The binder covers a surface made mostly of loops on a bacterial ankyrin repeat domain-containing protein. A proline, a tryptophan and a leucine offer a hydrophobic patch there, bordered by aspartates, arginines and other polar residues.

Target sequence: MASKRVTRAHLKLAVENEQWDLLDRLLEVDRTHMNDPSYFTDTWGEWWGLLMECIRRDREDGVRILLKHGADRNMGNLGDCIPESPLEAAAEKKEILALLKNEKASEYRRKTDPPLPEPNAGDQRVNGQGQIAEETGLLFQMEGLE

Starting design, a helical minibinder of 71 residues: PTKEEVKKRMNEVLESDDPAEMLRFVRLVASQIKSGEPLLSKNKIQLLKYKVKPYADDGNPELAEALKGLN

All structures and outcomes here are computed rather than measured, and each change in binding reflects how a structure prediction model rates that variant's interface.

At the start, the binder's first helix meets target Arg8, Ser38 and Trp47, while its third helix and flanking loops reach from target Asp80 past Pro37 to Arg5. Each trial alters the binder that is the running best and is compared with it. Only improvements are carried forward.

## Trial 1

Q: What do Glu15Ala in helix 1 and Lys49Arg in helix 3 do to the starting design?

A: Predicted affinity rises, making this the running best. Ala15 keeps the backbone hydrogen bond to target Arg8 but gives up the glutamate's contact with target Trp47, which binder Asn11 now meets. Position 49 has no steady contact before or after. Helix 1 seems the likelier source of the gain, though neither substitution is tested alone.

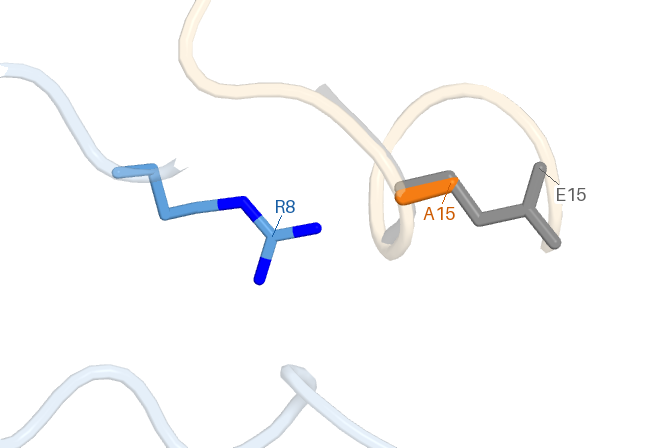
Glu15Ala beside target Arg8, with the old side chain gray, the new one orange and the target's residues blue. In every panel, a dashed line is a polar contact in that particular model; the text goes by what most predictions agree on, which may be fewer bonds.

## Trial 2

Q: How does the design fare with Arg9Ala in helix 1 and Ser16Gly in the following loop?

A: The pair is predicted to strengthen binding and joins the running best. Ser16 only grazes target Arg8 and Asp36, whereas Gly16 forms a backbone hydrogen bond to that arginine, perhaps because glycine lets the loop turn more freely. The pose shifts and binder Asn11 loses its packing against target Trp47. Position 9 has no steady contact either way, but an indirect contribution remains possible.

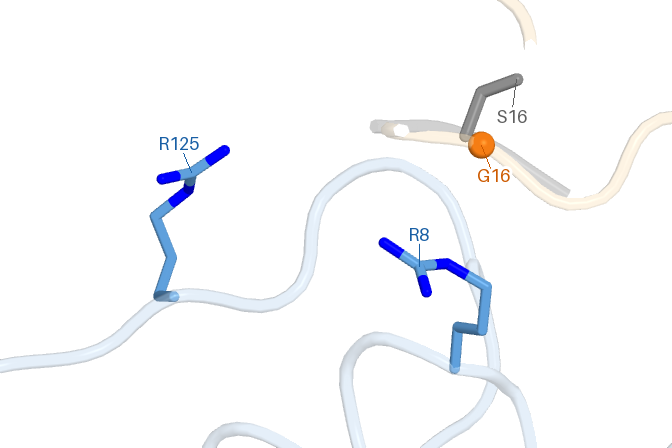
Ser16Gly with target Arg8 and Arg125.

## Trial 3

Q: What follows from Leu14Glu in helix 1 with Tyr55Lys in helix 3?

A: Predicted affinity falls sharply, and the binder cannot be placed reliably. In the running best, Leu14 rests against target Ser38 and Trp47, while Tyr55 hydrogen-bonds to target His33 and Asp36. A charge probably suits the tryptophan surface poorly, and lysine cannot imitate the tyrosine ring. Either could be responsible.

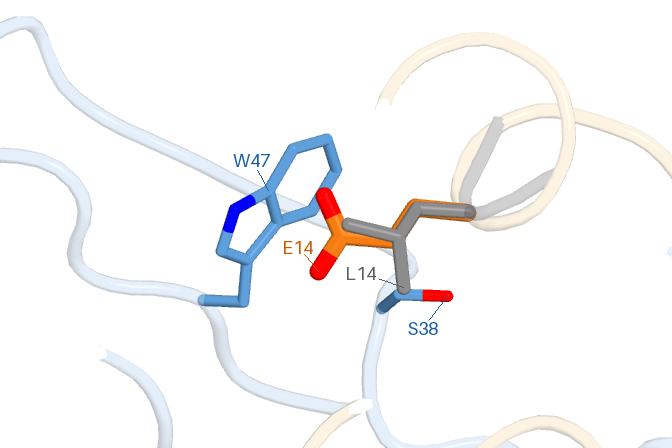
Leu14Glu laid onto the earlier pose, with target Ser38 and Trp47.

## Trial 4

Q: Does Leu39Tyr, in the loop before helix 3, make a difference?

A: Predicted affinity is about unchanged, so the running best stands. Neither side chain steadily touches the target, although binder Asp58 gains a hydrogen bond to target Thr32 elsewhere.

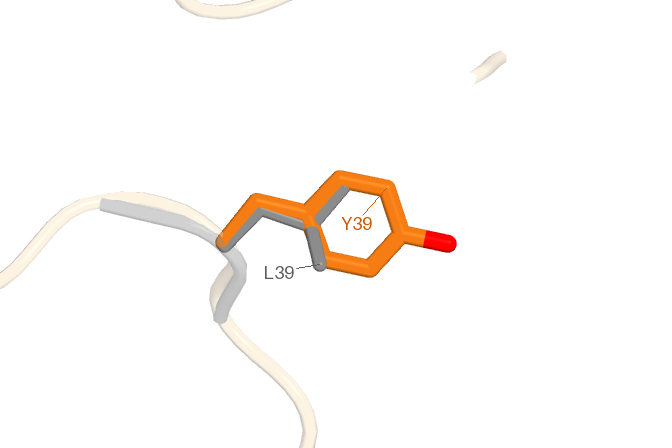
Leu39Tyr, with no target residue near enough to draw.

## Trial 5

Q: What is the effect of Asn11Asp in helix 1 plus Ser41Asp in the loop before helix 3?

A: They are predicted to weaken binding. The hydrogen bond from binder Ser41 to target Asp80 disappears, as does the packing of binder Asn43 and Lys44 against that residue. Repulsion between the two aspartates is a plausible cause. Position 11 only brushes target Trp47 in either form.

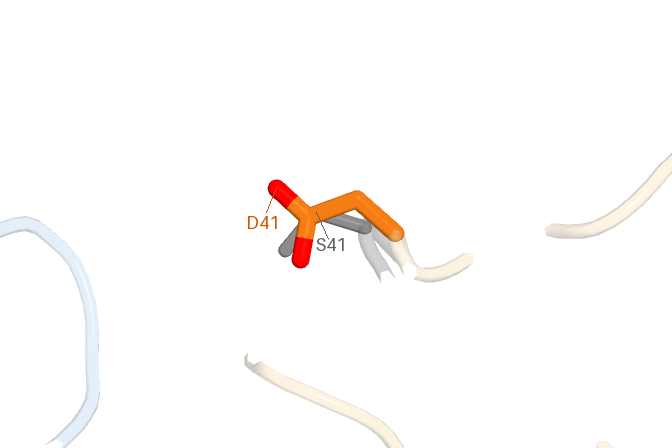
Ser41Asp, with no target residue close enough to show.

## Trial 6

Q: How do Leu14Tyr in helix 1 and the loop reversion Gly16Ser perform?

A: They are computed to be highly unfavorable, and no dependable pose emerges. Earlier designs dock with Ser16, so suspicion falls on the tyrosine, which may be too large for leucine's place against target Ser38 and Trp47.

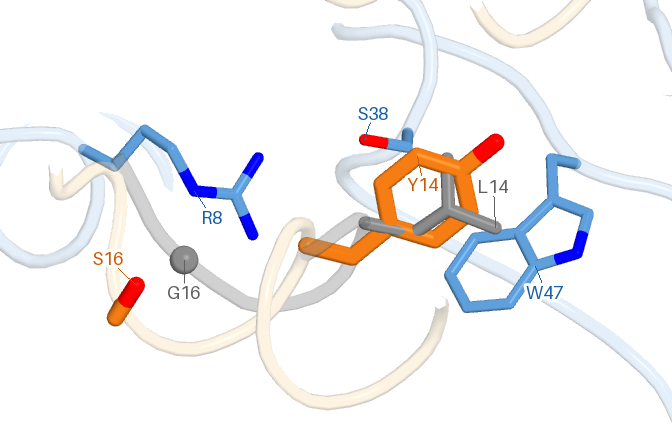
Leu14Tyr and Gly16Ser laid onto the earlier pose, with target Arg8, Ser38 and Trp47.

## Trial 7

Q: What happens with Lys51Arg in helix 3?

A: It is predicted to destabilize the complex greatly. Arginine keeps lysine's salt bridge to target Asp36 and hydrogen bond to target Ser38, but presses against the like-charged target Arg8 instead of packing with Asp36 and Pro37. The pose shifts, binder Leu14 and Ala15 lose their backbone hydrogen bonds to the target, and binder Asn43 leaves target Asp80. The larger charged group apparently fits poorly.

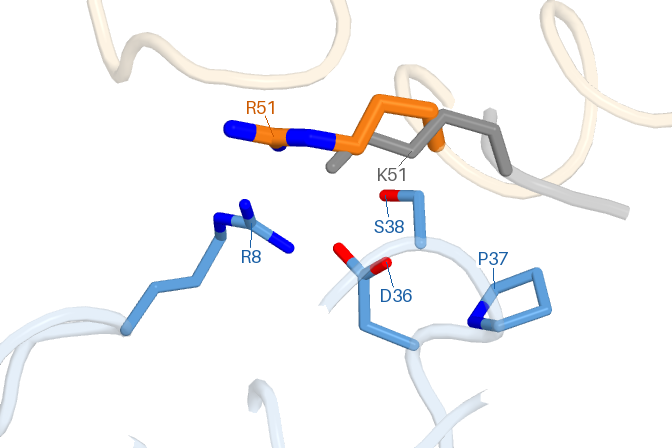
Lys51Arg among target Arg8, Asp36, Pro37 and Ser38.

## Trial 8

Q: How does Pro61Lys in helix 4 compare with the running best?

A: The two are about level by the score, and proline stays. Neither residue makes a lasting contact with the target.

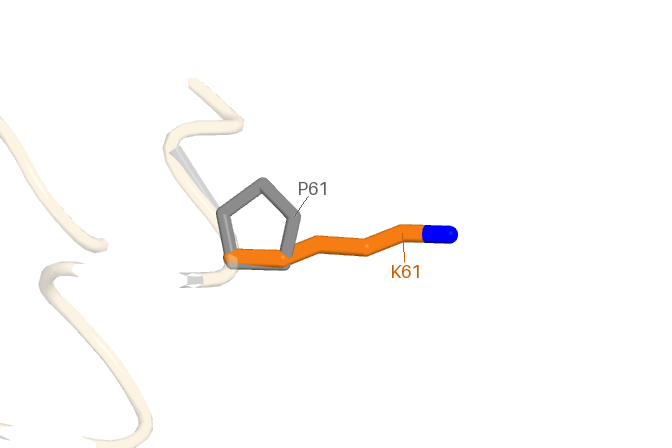
Pro61Lys, with no target residue within drawing range.

## Trial 9

Q: What comes of Asn43Leu and Tyr50Phe, both in helix 3?

A: The variant is far inferior by the score, and its placement is uncertain. In the running best, Asn43 lies against target Asp80 and Tyr50 against target Pro37 and Leu78. Leucine may be a poor neighbor for the aspartate, or the tyrosine hydroxyl may matter in a way the contacts do not reveal.

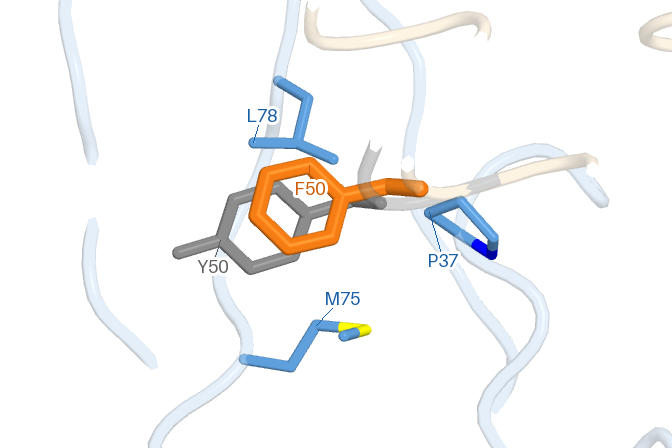
Tyr50Phe with target Pro37, Met75 and Leu78.

## Trial 10

Q: Where helix 1 meets its loop, what do Ala15Tyr and Gly16His do?

A: They are predicted to weaken binding severely. Tyr15 adds a hydrogen bond to target Trp47, but His16 trades glycine's backbone bond to target Arg8 for contact with target Arg125. In the shifted pose, binder Asp17 pairs with target Arg8 yet approaches the like-charged target Asp36, which loses its hydrogen bond from binder Tyr55. The added bulk may cost more than the new bonds repay.

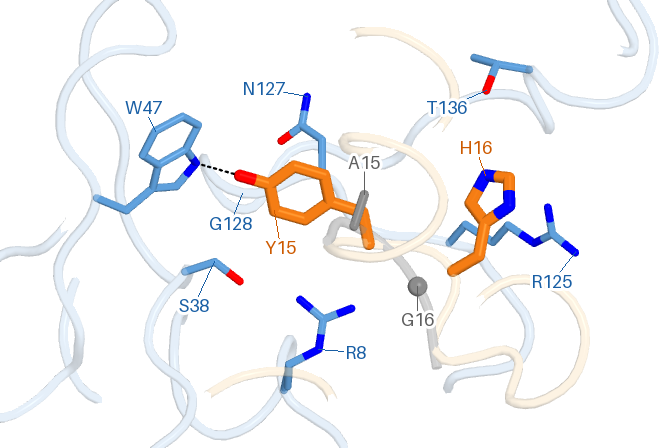
Ala15Tyr and Gly16His with target residues including Arg8, Trp47 and Arg125.

## Trial 11

Q: What if the loop substitution Asp17Glu accompanies Lys51Arg?

A: Predicted affinity falls steeply. Binder Asp17 lies against target Arg8 and His33, whereas Glu17 scarcely reaches the arginine. Binder Asn43 exchanges its contact with target Asp80 for a hydrogen bond to the backbone of target Gly79. Binder Leu14 and Ala15 lose the same bonds as in trial 7, suggesting that Arg51 is again the main problem.

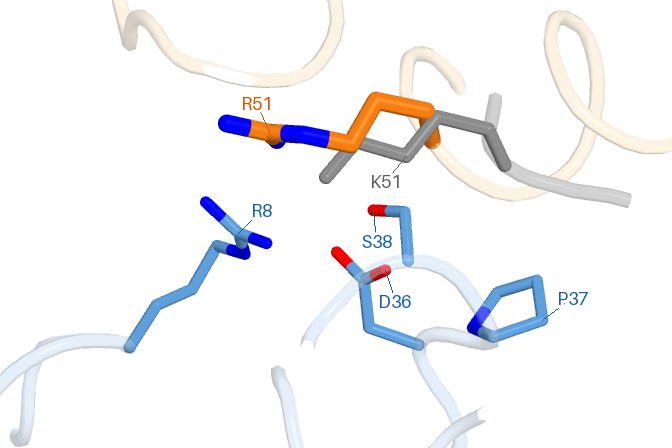
Lys51Arg in this variant, with target Arg8, Asp36, Pro37 and Ser38.

## Trial 12

Q: How does the complex respond to Leu14Gly in helix 1 and Asp17Asn in the next loop?

A: Strong destabilization is predicted, with no trustworthy pose. Glycine removes the side chain that covers target Trp47 and may loosen the helix, while asparagine removes a negative charge beside target Arg8. Their effects cannot be separated.

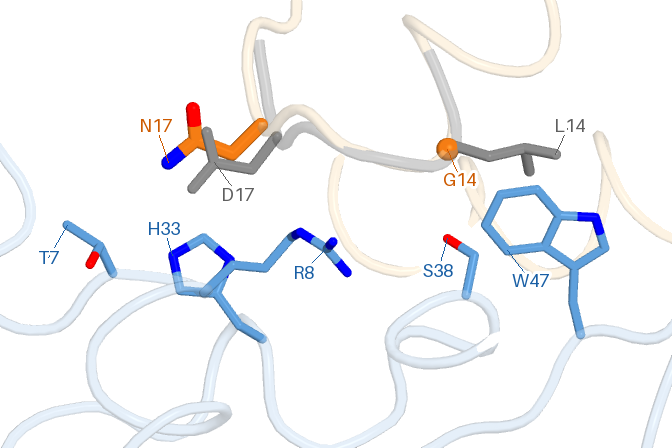
Leu14Gly and Asp17Asn laid onto the earlier pose, near target Arg8, His33, Ser38 and Trp47.

## Trial 13

Q: What results from Leu47Met and Tyr55Lys in helix 3?

A: The combination is computed to be very unfavorable, leaving the docking unresolved. Binder Leu47 normally nestles among target Pro37, Trp47, Leu78 and Gly79, and methionine may fit differently. Tyr55Lys also appears in trial 3, which hints that the tyrosine's bonds to target His33 and Asp36 matter, though it is not tested alone.

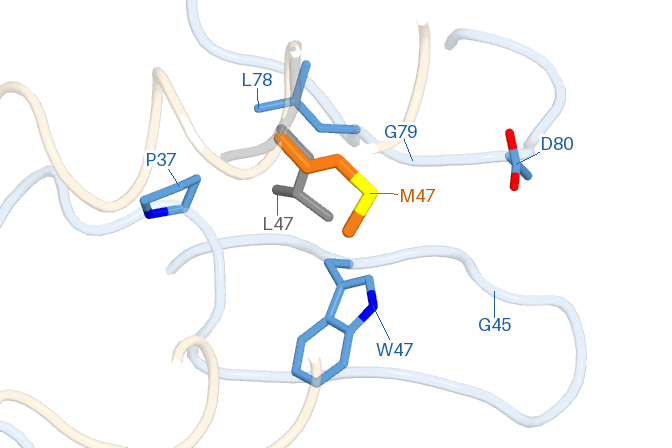
Leu47Met laid onto the earlier pose, near target Pro37, Trp47, Leu78 and Gly79.

## Trial 14

Q: How do Gln46Arg and Tyr50Gln, a turn apart in helix 3, fare?

A: Predicted affinity falls a long way, and the model settles on no convincing arrangement. Binder Gln46 only skims target Leu78, so the likelier cause is removal of the Tyr50 ring from the hydrophobic surface of target Pro37 and Leu78.

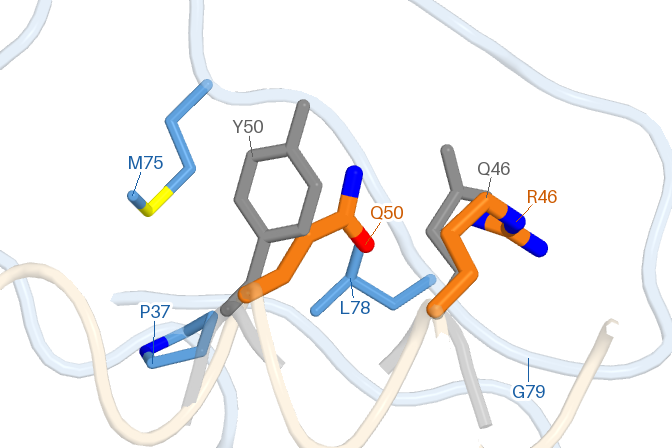
Tyr50Gln and Gln46Arg with target Pro37, Met75, Leu78 and Gly79.

## Trial 15

Q: What about Ala15Gly in helix 1 with Asp58Arg in the loop after helix 3?

A: This design is inferior by the score. In the running best, Asp58 forms a salt bridge with target Lys4. Arg58 hydrogen-bonds to target Thr32 in a shifted pose but sits near target Arg5, so charge repulsion is a reasonable explanation. Gly15 keeps the backbone bond to target Arg8, though it may soften the helix.

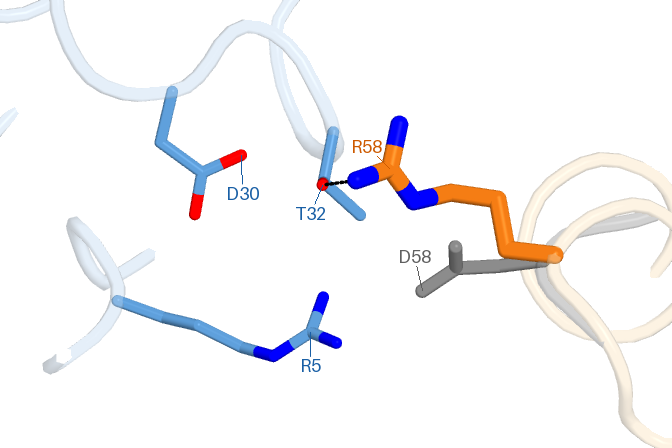
Asp58Arg with target Arg5, Asp30 and Thr32.

## Trial 16

Q: What does Pro54Ile do in helix 3?

A: It is predicted to stabilize the complex and enters the running best. Proline makes only glancing contact with target Thr32 and Asn35, while isoleucine fits against both and against target Asp36. The pose shifts, returning binder Asn11 to target Trp47. Isoleucine probably fills spare space, and removing proline may also help the helix.

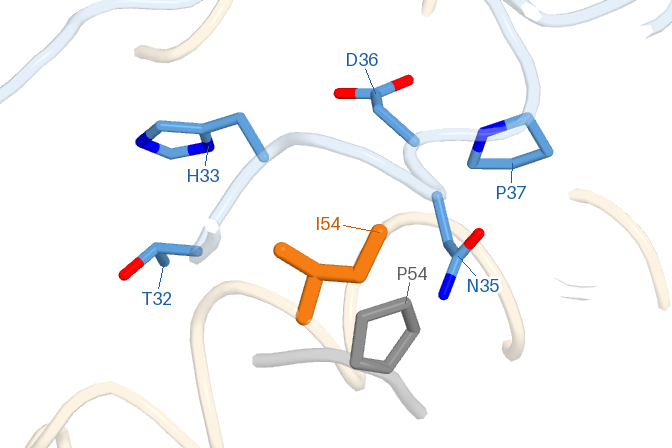
Pro54Ile with target Thr32, His33, Asn35, Asp36 and Pro37.

## Trial 17

Q: How does Lys51Leu in helix 3 affect the design?

A: Binding is predicted to weaken greatly. Leucine still lies against target Asp36 and Pro37 but cannot form the salt bridge, or the hydrogen bond to target Ser38. As the pose moves, binder Ala15 and Tyr55 also lose their hydrogen bonds to the target. Lysine's polar bonds seem to outweigh any repulsion from nearby target Arg8.

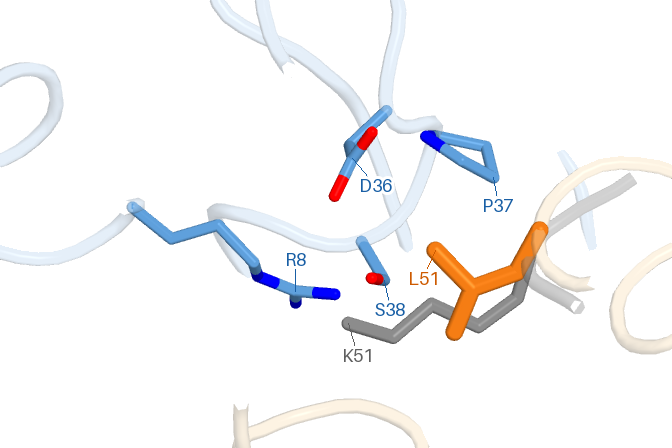
Lys51Leu among target Arg8, Asp36, Pro37 and Ser38.

## Trial 18

Q: What is the outcome of Lys44Tyr and Leu47Tyr in helix 3?

A: They are computed to be unfavorable. Tyr44 adds contact with target Gly79 and a hydrogen bond to target Asp80, but binder Tyr47 loses target Pro37 and Trp47, keeping only Leu78. The shifted pose also breaks binder Ser41's bond to target Asp80 and parts binder Tyr50 from target Leu78. Tyrosine may be too bulky for the leucine's site.

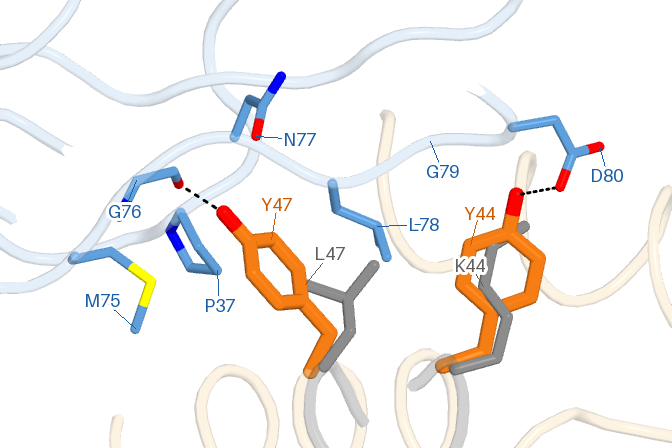
Leu47Tyr and Lys44Tyr with target residues including Pro37, Leu78, Gly79 and Asp80.

## Trial 19

Q: What happens when Leu47Tyr is paired with Ile54Thr in the same helix?

A: Predicted affinity drops heavily, and no reliable binding mode appears. Tyrosine may again disturb the packing around target Pro37 and Trp47, while the smaller threonine may fill the space by target Thr32, Asn35 and Asp36 less well.

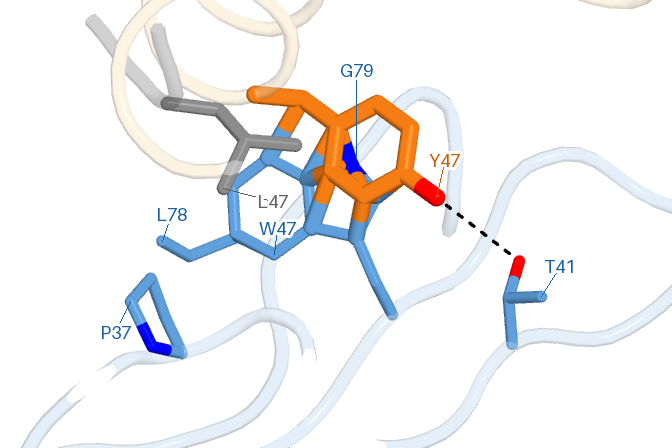
Leu47Tyr with target Pro37, Thr41, Trp47, Leu78 and Gly79.

## The overall best

The design from trial 16 is the overall best, carrying Arg9Ala, Glu15Ala, Ser16Gly, Lys49Arg and Pro54Ile. It is far superior to the start by the score, and its interface is predicted with confidence.

Final sequence: PTKEEVKKAMNEVLAGDDPAEMLRFVRLVASQIKSGEPLLSKNKIQLLRYKVKIYADDGNPELAEALKGLN

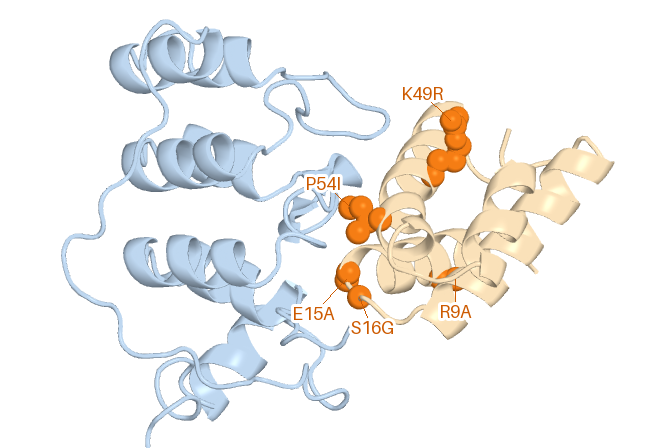
The whole final complex, with the target pale blue, the binder pale orange and side chains that differ from the start as orange spheres.

## What this target wants

The predictions favor medium-sized hydrophobic side chains at binder Leu14 and Leu47, joined by the ring of Tyr50, to cover target Pro37, Trp47 and Leu78. Around target Asp36, they favor lysine at binder position 51 for its salt bridge, isoleucine at 54 for packing and tyrosine at 55 for hydrogen bonds. Single substitutions support the choices at 51 and 54, while the rest are inferred from paired changes.

At the edges, the favored binder has small residues at 15 and 16, whose backbones bond to target Arg8, neutral polar residues at 41 and 43 near target Gly79 and Asp80, and an acid at 58 near target Lys4 and Arg5. The predictions most clearly discourage arginine or leucine at binder position 51. Less directly, they argue against replacing Leu14, Tyr50 or Tyr55, adding bulk at 15, 16 or 47, and giving 41 or 58 the same charge as its target neighbors.